# Fitting a helical minibinder to Protease II

This site on Protease II from Enterobacteriaceae poses a mixed chemical problem: its strands present aliphatic and aromatic side chains beside charged residues and exposed backbone. A binder has to cover nonpolar surface while offering partners to the polar groups it shields from water.

Target sequence, possibly one domain of the protein: MGGMAITPDNTIMALAEDFLSRRQYGIRFRNLETGNWYPELLDNVEPSFVWANDSWTFYYVRKHPVTLLPYQVWRHAIGTPASQDKLIYEKKTIPITSACIKRPRSTM

Starting 70-residue binder: SLNTENAIALLRAVARFMIEDGDFDGFDDFKAEIIKAATGSEDDELVAEVLDEFIKILEEAMREQRERQQ

In silico complex, binder last:
């Protein structure tokens, strides 16, 4: 288990662990009033995060997909797809991704 | 509160990103977002406390950067 945080109103638990068995942490959320899990998965994360006081907004740190170093901060609204998350900050000096990275082609 | 301490810890992490970048553009926007979200308050006293702590971090980082790069 990589980490856990509960909302200020004690209704939602964020759980960071290796859900995909690839030594890459993901974050899932559990509604503590119903016992049910929210459907979204935040992937490729550091276990560094903070709940907003509204108990519905969640800030977390993502790792660069190649270097695996922390480089971004994101905002997530509980119960929404992770694809709708808002990028709040991105580190500008990340490892060069062209000739120095072992990827034959870019898909971005 | 613990949530305020978490917010300050996140601000410190981003400050270290900016030190490594040598560029502090966007920090004011990021700081305002995190403070408002994490505290639920726009209280000038709380904002001032976070600003004071962050200014100290930046001043130390700028001094260290100047010494190491030149």
């Amino acid at each position: 288990m990589g980490g856990m945080a509960i909302t200020p109103d004690n209704t939602i638990m964020a759980l960071a662990e290796d859900f995909l068995s690839r030594r890459q942490y993901g974050i899932r959320f559990r509604n503590l009033e119903t016992g049910n899990w929210y459907p979204e998965l935040l992937d490729n994360v550091e276990p560094s995060f903070v709940w907003a006081n509204d108990s519905w907004t969640f800030y977390y740190v993502r790792k660069h997909p190649v270097t695996l170093l922390p480089y971004q901060v994101w905002r997530h609204a509980i119960g929404t797809p992770a694809s709708q998350d808002k990028l709040i900050y991105e580190k500008k000096t990340i490892p060069i991704t062209s000739a120095c990275i072992k990827r034959p082609r870019s898909t971005m | 509160s613990l949530n305020t301490e978490n917010a300050i810890a996140l601000l410190r992490a981003v400050a270290r990103f900016m030190i490594e970048d040598g560029d502090f553009d966007g920090f004011d926007d990021f700081k305002a977002e995190i403070i408002k979200a994490a505290t639920g308050s726009e209280d000038d006293e709380l904002v001032a406390e976070v600003l004071d702590e962050f200014i100290k971090i930046l001043e130390e980082a700028m001094r260290e950067q100047r010494e190491r790069q030149q």

All structures and all changes in binding here are computed, not measured. Each variant is made from the running best, initially the starting design, and compared with it. Replacements are always in the binder.

## The helices along the target's strands

What do N to R at position 3 and A to F at position 38 do to binding? They are predicted to enhance it, and both are carried forward. In helix 1, R3 keeps the hydrogen bond to target W51's backbone, adds one to target N53 and lies against target P8. In helix 2, A38 only grazes target N53, whereas F38 makes a backbone hydrogen bond to it and covers target V50. Either replacement could supply the gain.

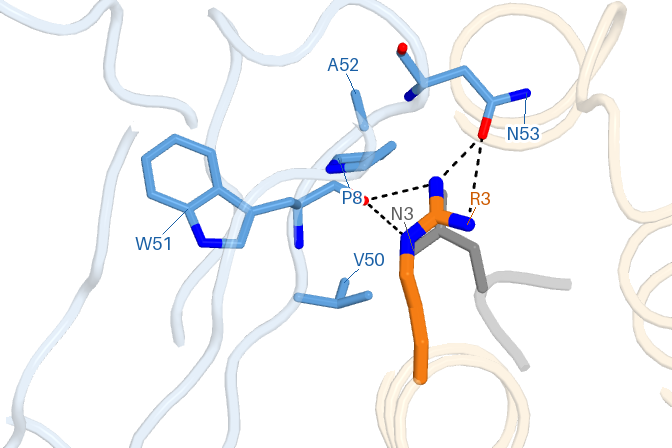
N to R at position 3 near target P8, W51 and N53, with the old side chain gray, the new one orange and target residues blue. Here and below, any dashes link polar atoms that lie close in one sampled model; the text counts only contacts that most of the models share.

Do D to P at position 23, F to T at position 38 and L to V at position 46 strengthen, weaken or preserve binding? They weaken it, by this prediction. The binder's loop loses its salt bridge to target K92, the smaller T38 leaves target V50, and the binder shifts. Position 46, in helix 3, has no lasting target contact either way.

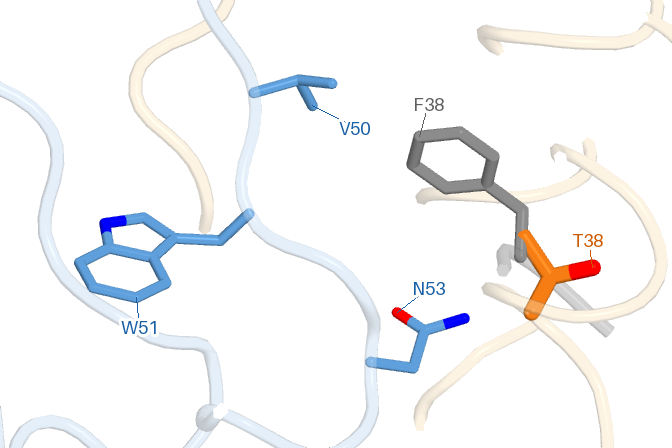
F to T at position 38 beside target V50, W51 and N53.

Is binding diminished with F to Y at position 30 and E to D at position 33? Yes, predicted binding falls sharply, and the binder cannot be placed reliably. In the running best, helix 2 rests F30 on target I88, while E33 hydrogen bonds to target Y59 and pairs with target R75. An added hydroxyl or a shorter acid may upset this arrangement.

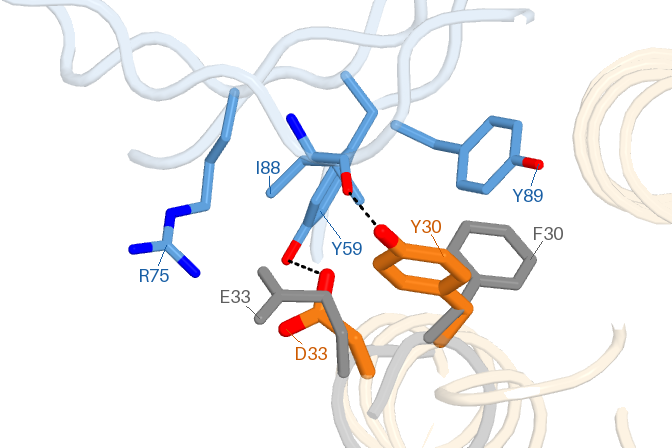
F to Y at position 30 and E to D at position 33 near target Y59, R75 and I88.

## Both ends and the middle of helix 1

How do E to L at position 20 and D to Y at position 21 affect binding? They greatly impair modelled binding, leaving no trustworthy arrangement. Binder E20 ordinarily forms a salt bridge with target K91, and D21 hydrogen bonds to target Y89, T93 and the backbone of K92 and T93. Removing both carboxylates probably dismantles this network.

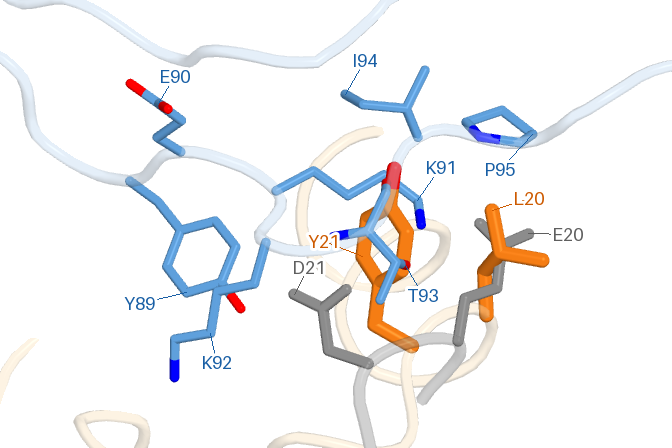
E to L at position 20 and D to Y at position 21, laid onto the earlier pose near target Y89, K91, K92 and T93.

What is the best estimate for N to S at position 6 with A to E at position 7? Binding is expected to weaken. Binder S6 still meets target V50 but loses the hydrogen bond to target F49's backbone. Binder E7 only brushes target V50 and N53, adding a charge with no evident partner.

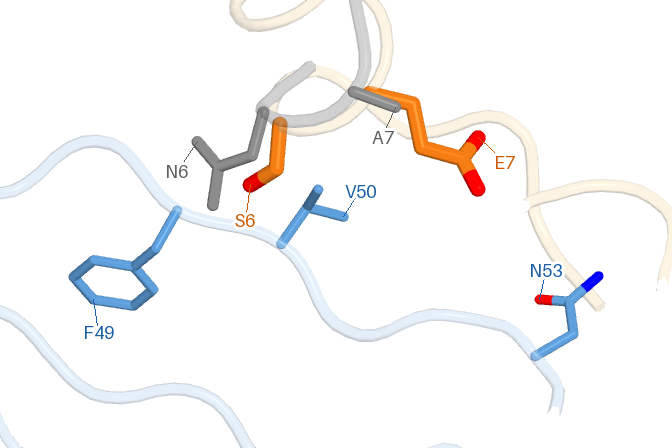
N to S at position 6 and A to E at position 7 near target F49, V50 and N53.

Is binding diminished by L to D at position 10, F to Q at position 17 and A to N at position 37? Yes, severely in the prediction, with the placement uncertain. The original residues cover target Y59, P70, Y71, V73, Y89 and K91 between them. Polar replacements probably suit this largely nonpolar surface poorly.

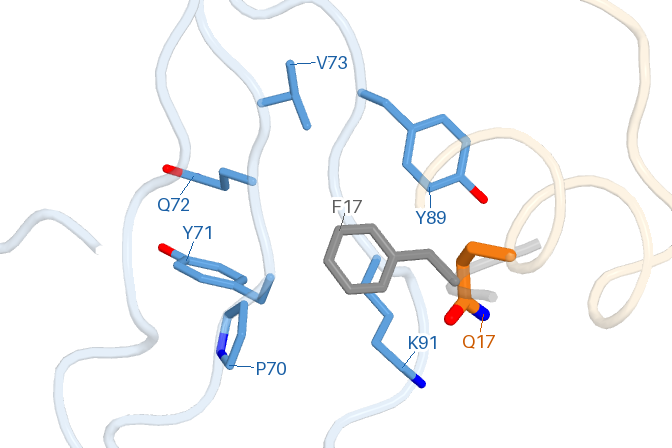
F to Q at position 17, laid onto the earlier pose near target P70, Y71, Y89 and K91.

What do N to E at position 6 and M to R at position 18 do? They greatly impair computed binding, and no dependable complex emerges. Binder N6 sits against target V50 and M18 against target Y89, so either new charge may be costly to bury.

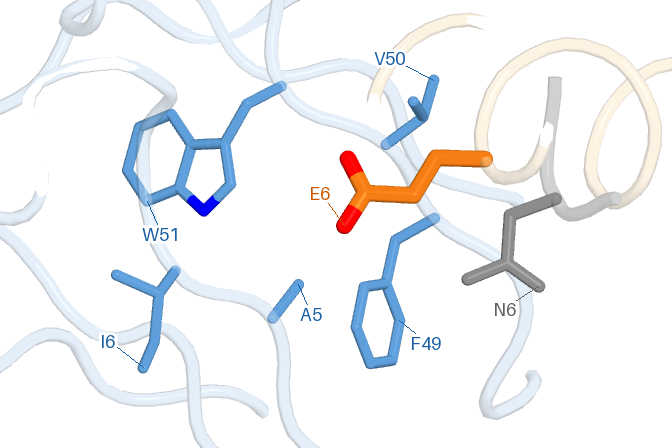
N to E at position 6 near target A5, F49 and V50.

Do L to W at position 10 and F to M at position 17 strengthen, weaken or preserve binding? They roughly preserve predicted binding, and the running best stays. Binder W10 adds target S48, F49 and V50 to leucine's contacts, while M17 trades target Y89 for V61. Binder N6 loses its hold on target F49 and V50, so gains and losses may cancel.

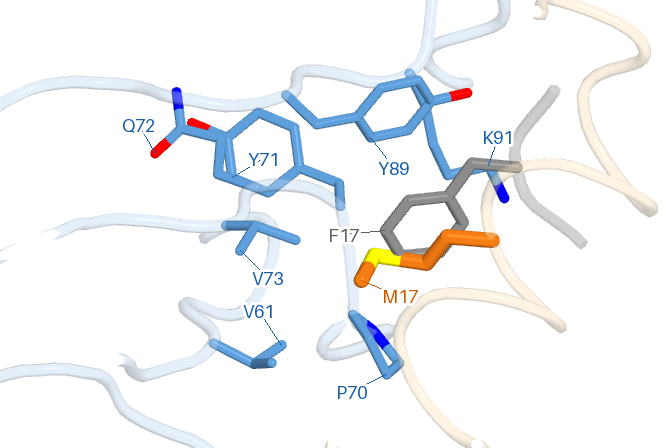
F to M at position 17 near target V61, P70, Y71, Y89 and K91.

Is binding diminished with L to Y at position 10, D to S at position 23 and S to N at position 41? Yes, as modelled. Binder Y10 exchanges target Y59 and V73 for F49, V50 and V61, and loop residue N41 meets target N53. These gains may not repay the lost salt bridge to target K92 or the hydrogen bonds that binder R3 and N6 no longer make to the target's backbone.

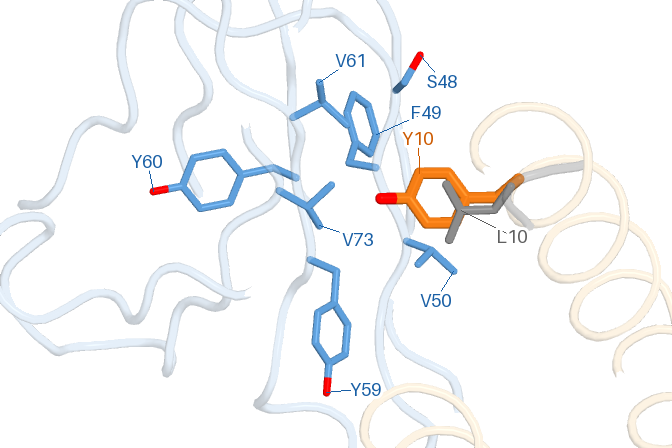
L to Y at position 10 near target F49, V50, Y59, V61 and V73, with the old binder laid onto the new pose.

How do N to Q at position 6 and M to F at position 18 affect binding? They enhance predicted binding, and both join the running best. The longer Q6 stays on target V50 and moves its hydrogen bond from target F49's backbone to M4's. Binder F18 meets target Y89 as methionine does, perhaps with a better-matched aromatic face. Their contributions cannot be separated.

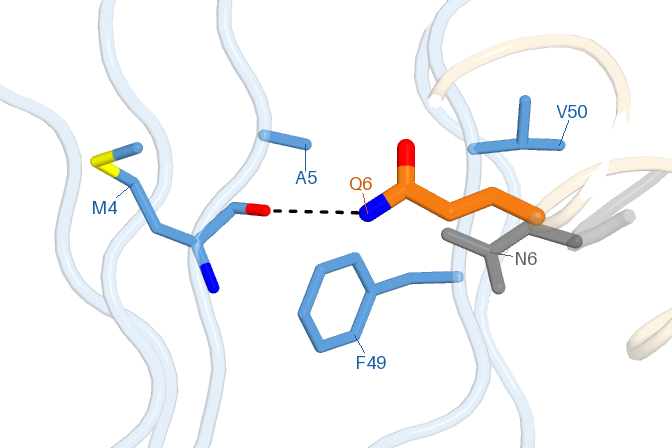
N to Q at position 6 near target M4, F49 and V50.

What is the best estimate for L to V at position 2 with R to T at position 3? Computed binding weakens. Binder V2 loses only a glancing contact with target M4. The short T3 gives up target P8 and the hydrogen bond to target W51's backbone, plausibly the greater cost.

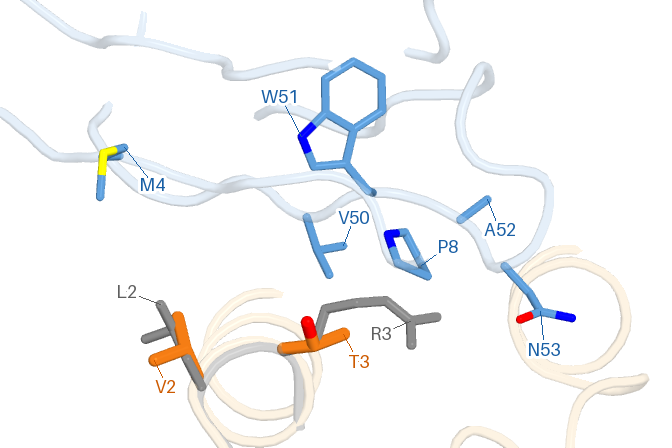
L to V at position 2 and R to T at position 3 near target M4, P8 and W51.

Is binding diminished by L to F at position 10 and F to L at position 17? No, it is predicted to stay about level, and neither is kept. Binder F10 spreads beyond target V73 onto the strands carrying V50 and Y59, while L17 retains phenylalanine's partners. The larger side chain may offset the smaller.

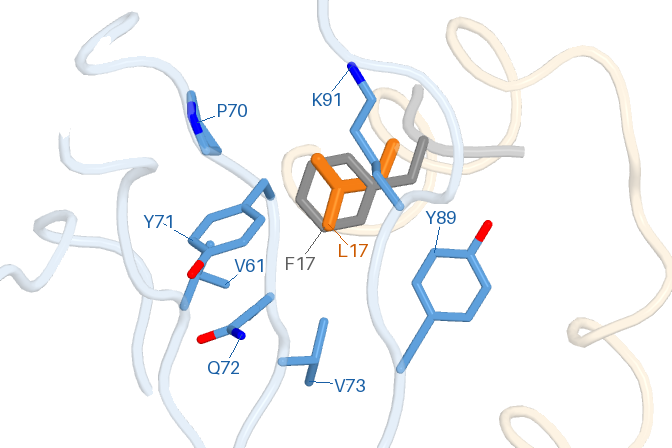
F to L at position 17 near target P70, Y71, Y89 and K91.

## The shared face of helices 1 and 2

What do A to L at position 7, L to I at position 10 and E to L at position 20 do? They impair modelled binding. Binder L7 settles onto target V50, but I10 leaves target V73 for S48, F49 and V50. Binder L20 still touches target K91 but cannot pair with its charge, a loss the added packing may not cover.

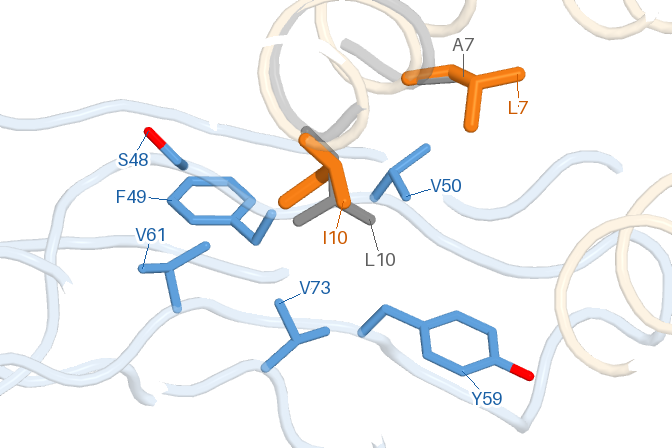
A to L at position 7 and L to I at position 10 near target S48, F49, V50 and V73.

Do Q to E at position 6 and E to D at position 33 strengthen, weaken or preserve binding? They weaken it greatly, by this prediction. Binder E6 lacks the amide that donates a hydrogen bond to target M4's backbone. Binder D33 keeps its polar links to target Y59 and R75 but no longer lies against Y59 and I88, suggesting that length matters alongside charge.

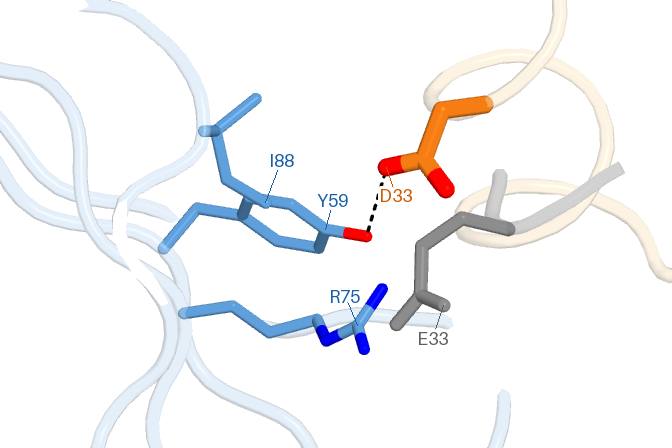
E to D at position 33 near target Y59, R75 and I88.

Is binding diminished with A to I at position 7, I to M at position 34 and S to A at position 41? No, it is predicted to improve, and all three are kept. Binder I7 rests on target V50, which alanine only grazes, and M34 reaches target Y59 where isoleucine has no stable contact. Binder F38 gains target A52 and Y59, while position 41 still just skims target N53. Fuller nonpolar coverage is the likely benefit.

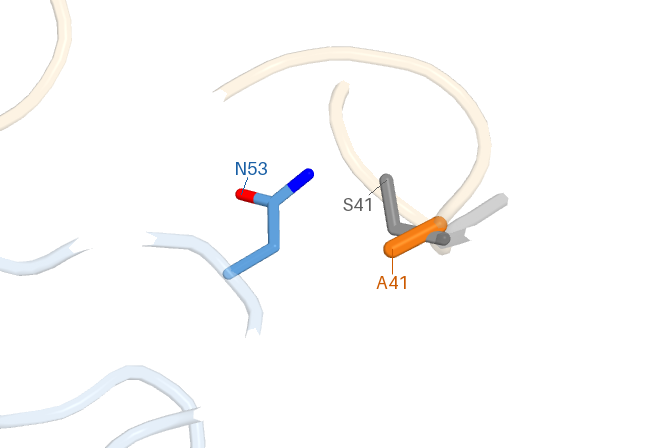
S to A at position 41 beside target N53.

How do D to L at position 21 and A to G at position 37 affect binding? They severely impair computed binding, and the binder's placement becomes unreliable. Leucine cannot reproduce aspartate's hydrogen bonds to target Y89, K92 and T93. Glycine removes the methyl group against target Y59 and may loosen helix 2.

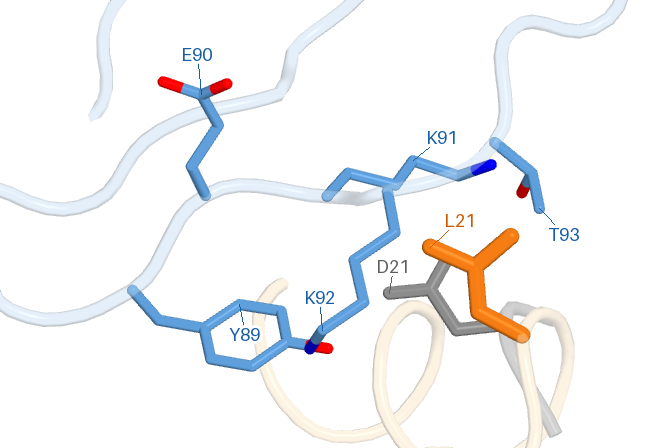
D to L at position 21, laid onto the earlier pose near target Y89, K92 and T93.

What is the best estimate for L to R at position 2 with F to L at position 17? Binding is expected to weaken. Position 2 still skims target M4 and position 17 keeps its partners, though binder L10 moves from target V73 to V50. The contacts do not clearly explain the decline.

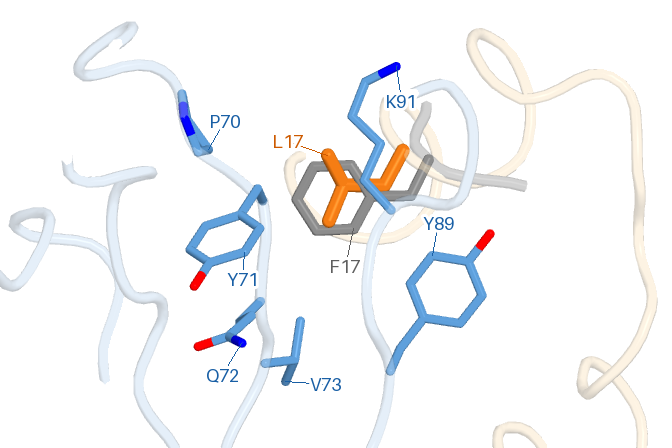
F to L at position 17 beside target P70, Y71, V73, Y89 and K91.

## The whole interface

The overall best carries R3, Q6, I7, F18, M34, F38 and A41. It is predicted to bind far better than the start, with a confidently modelled interface.

Final sequence: SLRTEQIIALLRAVARFFIEDGDFDGFDDFKAEMIKAFTGAEDDELVAEVLDEFIKILEEAMREQRERQQ

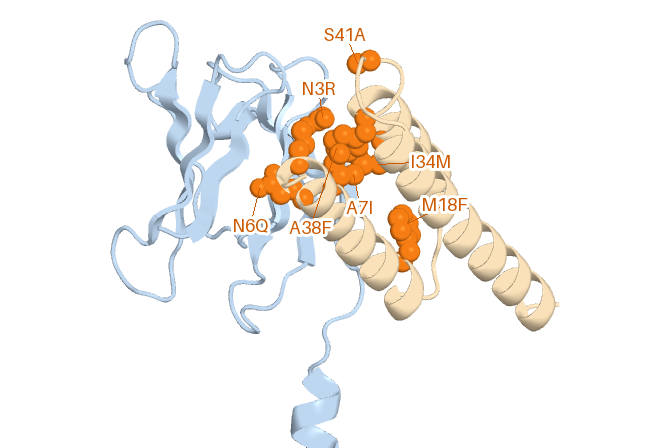
The final complex, with the target pale blue, the binder pale orange and side chains that differ from the start as orange spheres.

The predictions favor a nonpolar center: binder I7 and F38 on target V50, binder L10, M34 and A37 on target Y59, binder F17 and F18 around target Y89, and binder F30 on target I88. Methionine or leucine at position 17 breaks even only in variants with tryptophan or phenylalanine at position 10.

Around this center, they favor long hydrogen-bond donors at binder positions 3 and 6, aspartate at 21 for the target's K92–T93 loop, acids at 20 and 23 near the target's lysines, and glutamate at 33 for target R75. Because replacements come in groups, each preference is an inference. The predictions argue against putting charge in the nonpolar center, placing an acid at position 6, shortening the side chain at 3 or 33, and removing the carboxylate at 21.